# Fitting an antibody to a helix–loop–helix site on an antitoxin

A methionine sits in a short loop between two helices of an antitoxin, flanked by a glycine and a serine. This loop and its helices form the site for the antibody Fv studied here. All structures and binding effects are predictions drawn from modelled interfaces, and none is a measurement.

Target: MTKQRYGRPSTGQKGNNRPTVVISRENYDEVDNLSLGTGMSRSAIIDYFISEGLKRARIEEVVIKTKRLVLED

Starting Fv: VH: EVKLLESGPGLVAPSESLSITCTISGFSITSNNISWIRQPPGKGLEWLGVIRSNGNLYFNSLFKSRLSITRDNSKSQVFLEMDSLQTDDTAMYYCAKMPSNDPDDYWGQGTSVTVSS VL: EIVMTQSPKFMSTSIGDRVNITCKATQNILGFVTWYQQKPGQSPQALIFLASRRFTGVPARFTGSGSGTDFTLTINNVKSEDLADYFCLQIYSAEKTFGSGTKLEIK

This is the structural model for those sequences.
């Protein structure tokens, strides 16, 4: 088990705008409720769900055949 | 070097109160949750309650009416109080930093409390 | 209160065997389970966090699986040092609940 640093809050200080991510209010509220129950930070909860989702994700190759007009000469 | 060390009375008469001190070094008790767990002899673990980093308290509902958890931030100590002890409260009592924001897990060695007349 | 029903209560096994210990929750708790090992005379220590994440130093032969209500701790290639009691803990709700425990004996 590795020690994890869960995400850090974004701060807007003198000339330093840090990018943040935006999630839906619905997802934020669910994360916040789980954070309250579990005692884990919201960042830890989000990381848990991202990790679980990535375990289920798979990448498929898709071959798409297309046609184009060719003018001779 | 993270350490948690429980200090309690050892022997308590029935109907009296229990007071146990958890002395902590190596991390901040205002940045971490501290839990109390007990284990009766030969039996399983019973979660008793927690003081969270922000001071919020949560208790096992079976013991809530008899439990109090407080802390002294300047001494890095957390206190468990339990009222109206009976013989079935005889157990090893532990304080622990259980996984939450940081997935670290640290337990004290425990302090034995015997409730006997 | 979320009750964690742990089985078996006792298990006797041989070195090299594979052991499964299960916990069933009375409601969906997603993956919010921690597994603990308690060797004789010692404090408990965590093996698995969030159902499947091993703590640093825990041998790879310990694996955790499951989500929702059914969770399993698997010990592959059991060794003599695995003689211990094992507990699950639900961490989903503010009031945490241990399973009743499994005593693992080595023949």

The prefixes H: and L: mark the antibody's heavy and light chains, and unprefixed residues belong to the target. Numbering is sequential along each chain. Each round makes one mutation in the parent, the best design so far, and is judged against it.

## CDR-L3 and the end of the first helix

In round 1, introducing L:K96L gives a predicted affinity that is severely compromised. L:Lys96 hydrogen-bonds to the backbone of Gly37 and Thr38, where a helix ends, and the leucine variant has no reliable modelled pose. The end of a helix exposes carbonyl oxygens, which suit a positively charged donor. Leucine offers neither charge nor donor, which probably explains the loss. The lysine stays.

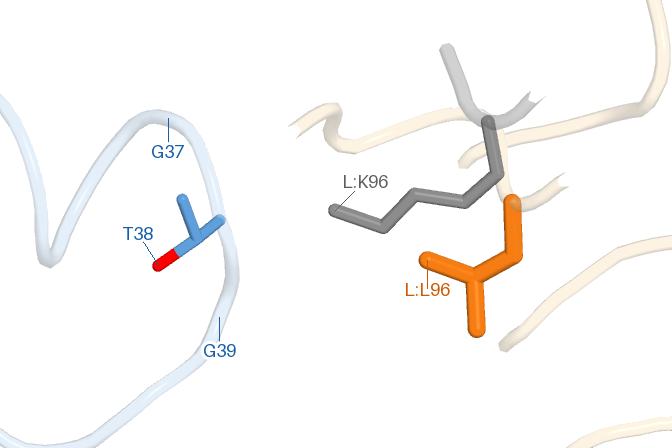
L:K96L beside Gly37, Thr38 and Gly39, with the old side chain in gray, the new one in orange and target residues in blue. These views use one predicted model apiece and draw its polar contacts as dashes; the discussion ignores those that don't recur across predictions.

Round 2 tries L:A94L, and the short version is worse predicted binding. L:Ala94 makes a backbone-to-backbone hydrogen bond with Gly37, whereas the variant cannot be placed with confidence. Leucine could in principle make the same bond, so the contacts leave the decline unexplained. The parent is unchanged.

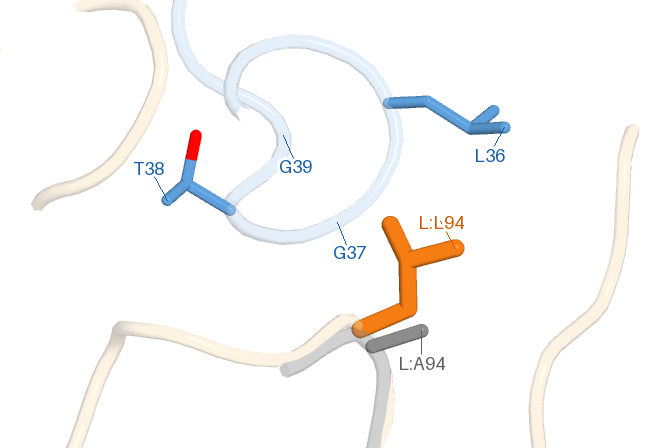
L:A94L, laid onto the parent's pose, near Leu36, Gly37, Thr38 and Gly39.

The L:A94P variant of round 3 is predicted to bind more strongly than the parent. The hydrogen bond to Gly37 disappears, the proline ring rests against that glycine, and the pose shifts. Glycine has no side chain to keep a ring away from its backbone, and proline may also steady CDR-L3, though the shift makes the cause hard to isolate. This variant becomes the parent.

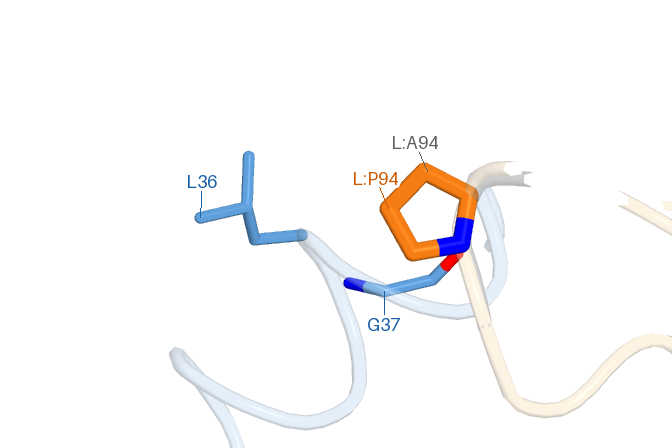
L:A94P beside Leu36 and Gly37, with the old binder laid onto the new pose.

## CDR-H3, CDR-L1 and the CDR-L2 region

Round 4 brings H:D102Q, which leaves predicted affinity essentially as it is. Neither the aspartate nor the glutamine keeps a steady hold on the target, so removing this negative charge from CDR-H3 apparently costs and gains little. The mutation is not kept.

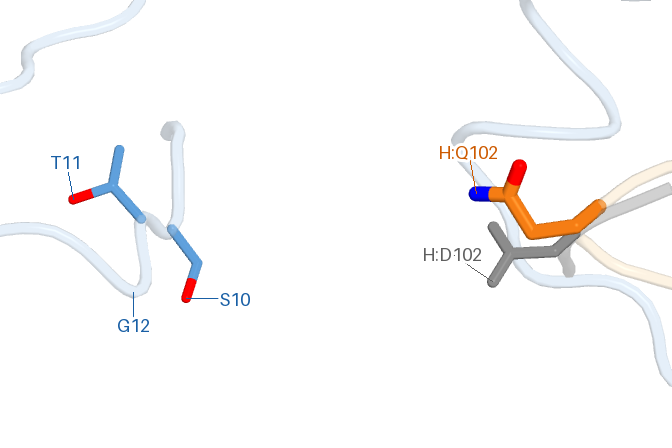
H:D102Q with Ser10, Thr11 and Gly12.

Round 5 assesses L:F49Y, whose computed binding is on par with the parent's. This framework phenylalanine lay against Met40 in the starting design, but has no persistent contact in the current parent. Tyrosine has none either, and although the pose moves, the added hydroxyl finds no steady target partner. Phenylalanine is retained.

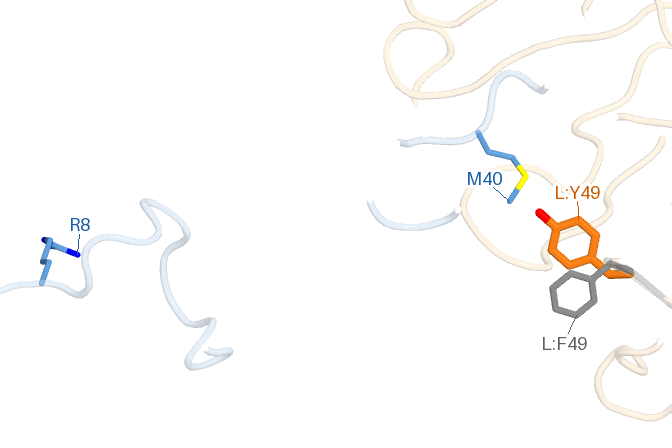
L:F49Y with Arg8 and Met40.

With L:T56H in round 6, the modelled affinity is conserved. This CDR-L2 position makes no lasting contact as either threonine or histidine, so the imidazole ring seems to have nothing to engage. The parent stands.

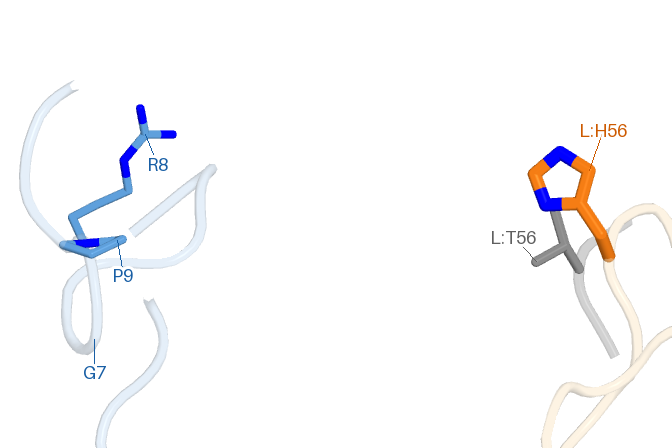
L:T56H with Gly7, Arg8 and Pro9.

For L:F32Y in round 7, the prediction is much worse binding. L:Phe32, in CDR-L1, nestles among Thr38, Met40, Ile45 and Tyr48, touching both helices and the loop between them. The tyrosine variant yields no dependable pose. Its hydroxyl plausibly lacks room in this largely nonpolar pocket, or would be buried without a hydrogen-bond partner. The mutation is discarded.

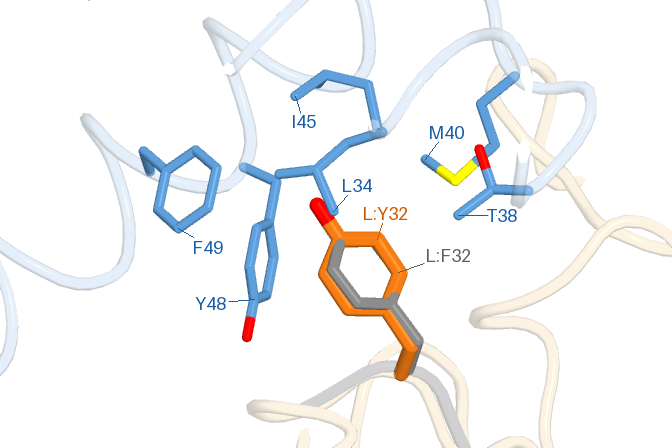
L:F32Y, laid onto the parent's pose, among Leu34, Thr38, Met40, Ile45, Tyr48 and Phe49.

Round 8's variant, H:D102A, is expected to bind about as well as the parent. Alanine, like aspartate and glutamine, makes no consistent contact here. Since acidic, neutral polar and small nonpolar residues fare alike, this side chain probably contributes little. Aspartate remains.

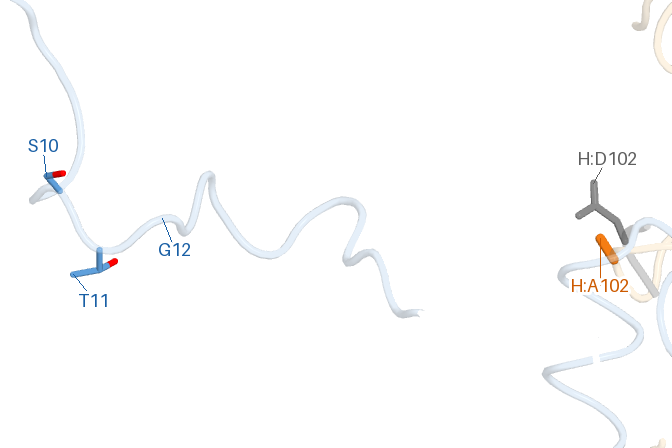
H:D102A with Ser10, Thr11 and Gly12.

## The heavy chain and the methionine loop

In round 9, H:R52W sharply weakens predicted affinity. H:Arg52 reaches from CDR-H2 to hydrogen-bond with the backbone of Leu36 and Gly37, and lies against Gly39. With tryptophan, no convincing pose emerges. A rigid, neutral indole is presumably a poor substitute for a flexible, charged side chain that can serve neighbouring carbonyls at once. The arginine stays.

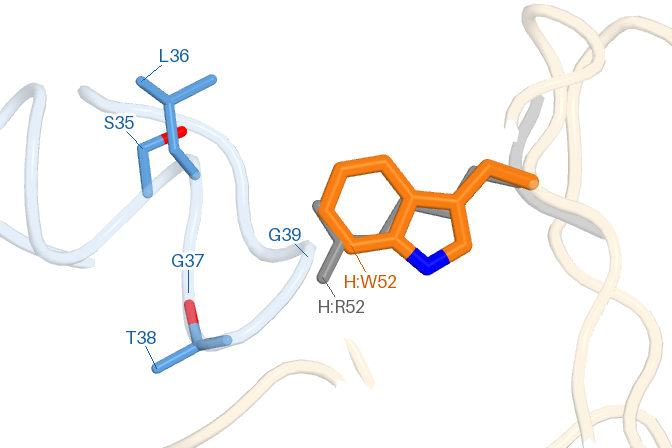
H:R52W beside Ser35, Leu36, Gly37, Thr38 and Gly39.

The subject of round 10 is H:P99F, and its computed binding is stronger than the parent's. H:Pro99, in CDR-H3, has no steady contact, but phenylalanine reaches Met40, and H:Asn101 now touches that methionine too. Aromatic rings pair well with methionine's polarizable side chain, so better coverage of Met40 is a reasonable explanation. Removing proline may also let the loop adjust. The new parent carries L:A94P/H:P99F.

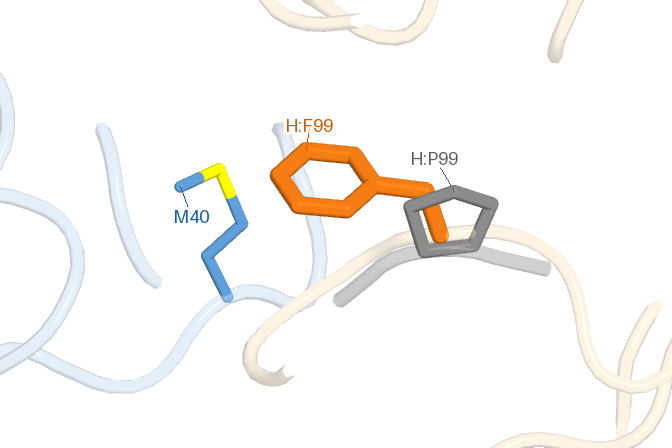
H:P99F beside Met40.

## Along the helices and their connecting loop

Placing L:Y92I in CDR-L3 in round 11 gives much the same predicted affinity. Isoleucine preserves both the packing against Leu34 and the backbone-to-backbone hydrogen bond with Thr38. The position seems to work through its main chain and a hydrophobic surface, with no need for the ring or hydroxyl. Tyrosine is kept.

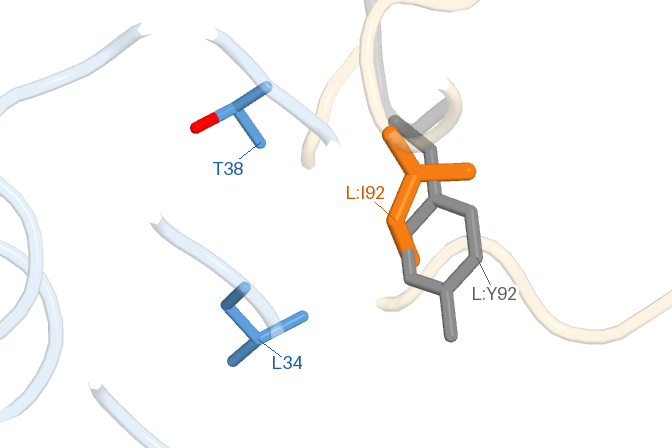
L:Y92I beside Leu34 and Thr38.

Round 12 tests L:P94Y: in brief, little or no change in predicted binding. Where proline touches only Gly37, tyrosine also covers Leu36 and restores the backbone hydrogen bond to Gly37. These gains may simply offset the loss of proline's rigidity. Because so large a residue fits, bulk alone cannot explain leucine's result in round 2. Proline stays.

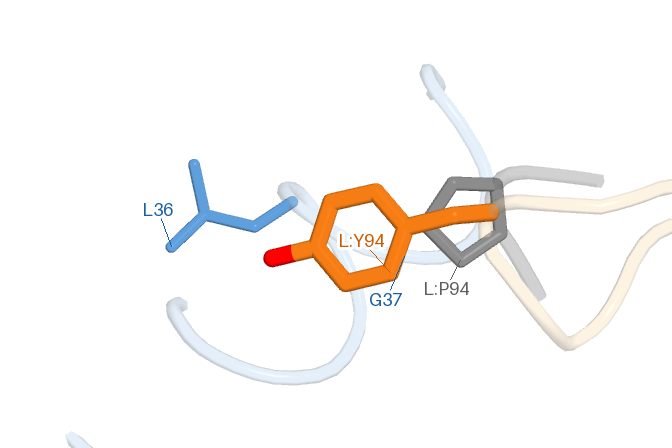
L:P94Y beside Leu36 and Gly37.

The H:N33E variant of round 13 is expected to bind more weakly than the parent. H:Asn33, in CDR-H1, hydrogen-bonds to the backbone of Gly39. Glutamate only grazes that residue, and H:Arg52 loses its own packing against it. A longer, negatively charged side chain with no donor is probably ill suited to this stretch of backbone. Asparagine is retained.

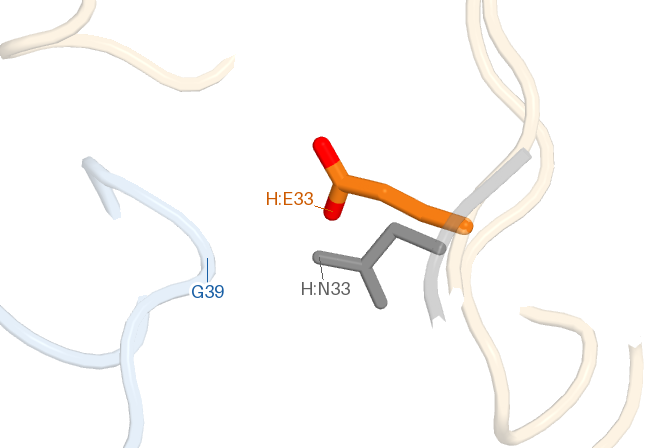
H:N33E beside Gly39.

In round 14, L:R53H leaves modelled affinity about where it was. L:Arg53, in CDR-L2, leans on Tyr48 and forms a salt bridge with Glu52, but also sits near the positive charge of Lys55. Histidine merely brushes Ser51, Glu52 and Lys55. Giving up attraction and repulsion together may roughly balance out, and the parent is unchanged.

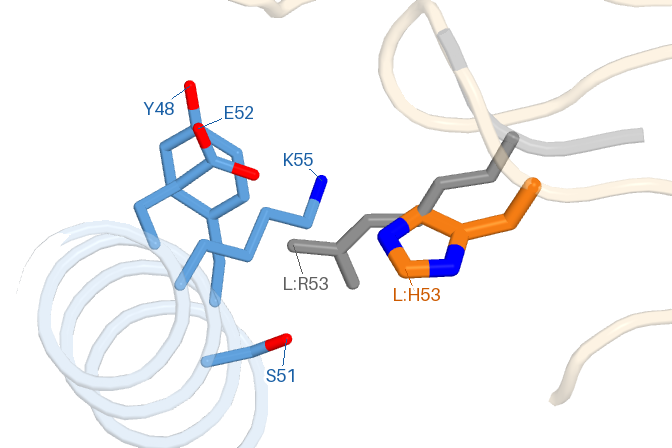
L:R53H with Tyr48, Ser51, Glu52 and Lys55.

Round 15 examines L:L30F, whose predicted binding is stronger than the parent's. Leucine and phenylalanine at this CDR-L1 position both contact the target's Leu34 and Phe49, but in the variant L:Phe32 also reaches Phe49. The broader ring probably completes a hydrophobic cluster spanning the two helices. The mutation is carried forward.

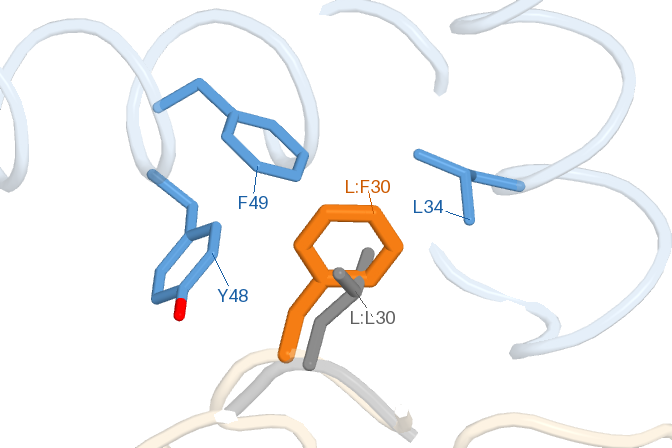
L:L30F beside Leu34, Tyr48 and Phe49.

## The assembled interface

The best design is L:L30F/L:A94P/H:P99F. It is predicted to bind far better than the starting Fv, although confidence in its modelled interface is only moderate. The contact between H:Phe99 and Met40 is not among those that persist in this model, while H:Asn101 still touches the methionine, so that mutation's benefit may be partly indirect.

Final Fv: VH: EVKLLESGPGLVAPSESLSITCTISGFSITSNNISWIRQPPGKGLEWLGVIRSNGNLYFNSLFKSRLSITRDNSKSQVFLEMDSLQTDDTAMYYCAKMFSNDPDDYWGQGTSVTVSS VL: EIVMTQSPKFMSTSIGDRVNITCKATQNIFGFVTWYQQKPGQSPQALIFLASRRFTGVPARFTGSGSGTDFTLTINNVKSEDLADYFCLQIYSPEKTFGSGTKLEIK

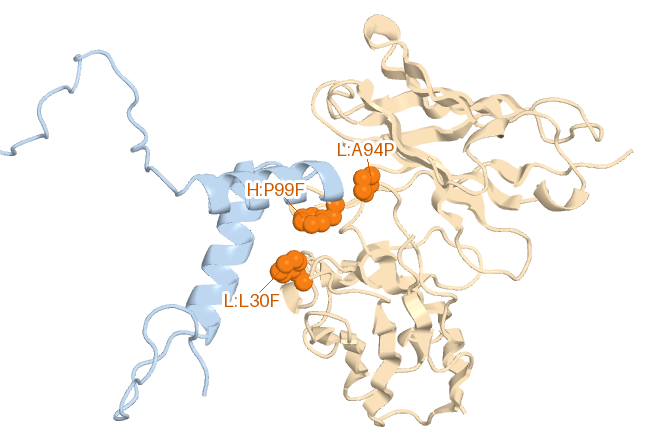
The final complex, with the target in pale blue, the binder in pale orange and side chains that differ from the start as orange spheres.

## What the target wants from a binder

The predictions favor hydrogen-bond donors aimed at the exposed backbone from Leu36 to Gly39. L:Lys96 and H:Arg52 supply long, positively charged side chains, and H:Asn33 a short neutral amide. H:Asn101 continues the polar contacts at Ser41, though it was never varied.

They also favor nonpolar rings against the hydrophobic face: L:Phe32 in the pocket beside Met40, L:Phe30 on Leu34 and Phe49, and H:Phe99 in CDR-H3. The untested L:Leu50 adds packing on Met40 and Tyr48. L:92 accepts tyrosine or isoleucine, and L:94 does well with proline or tyrosine against Gly37. The substitutions tried at H:102, L:49, L:53 and L:56 make little predicted difference.

The changes to avoid, on these predictions, are hydrophobic replacements for L:Lys96 or H:Arg52, a carboxylate at H:33, leucine at L:94, and a hydroxyl on the ring of L:Phe32.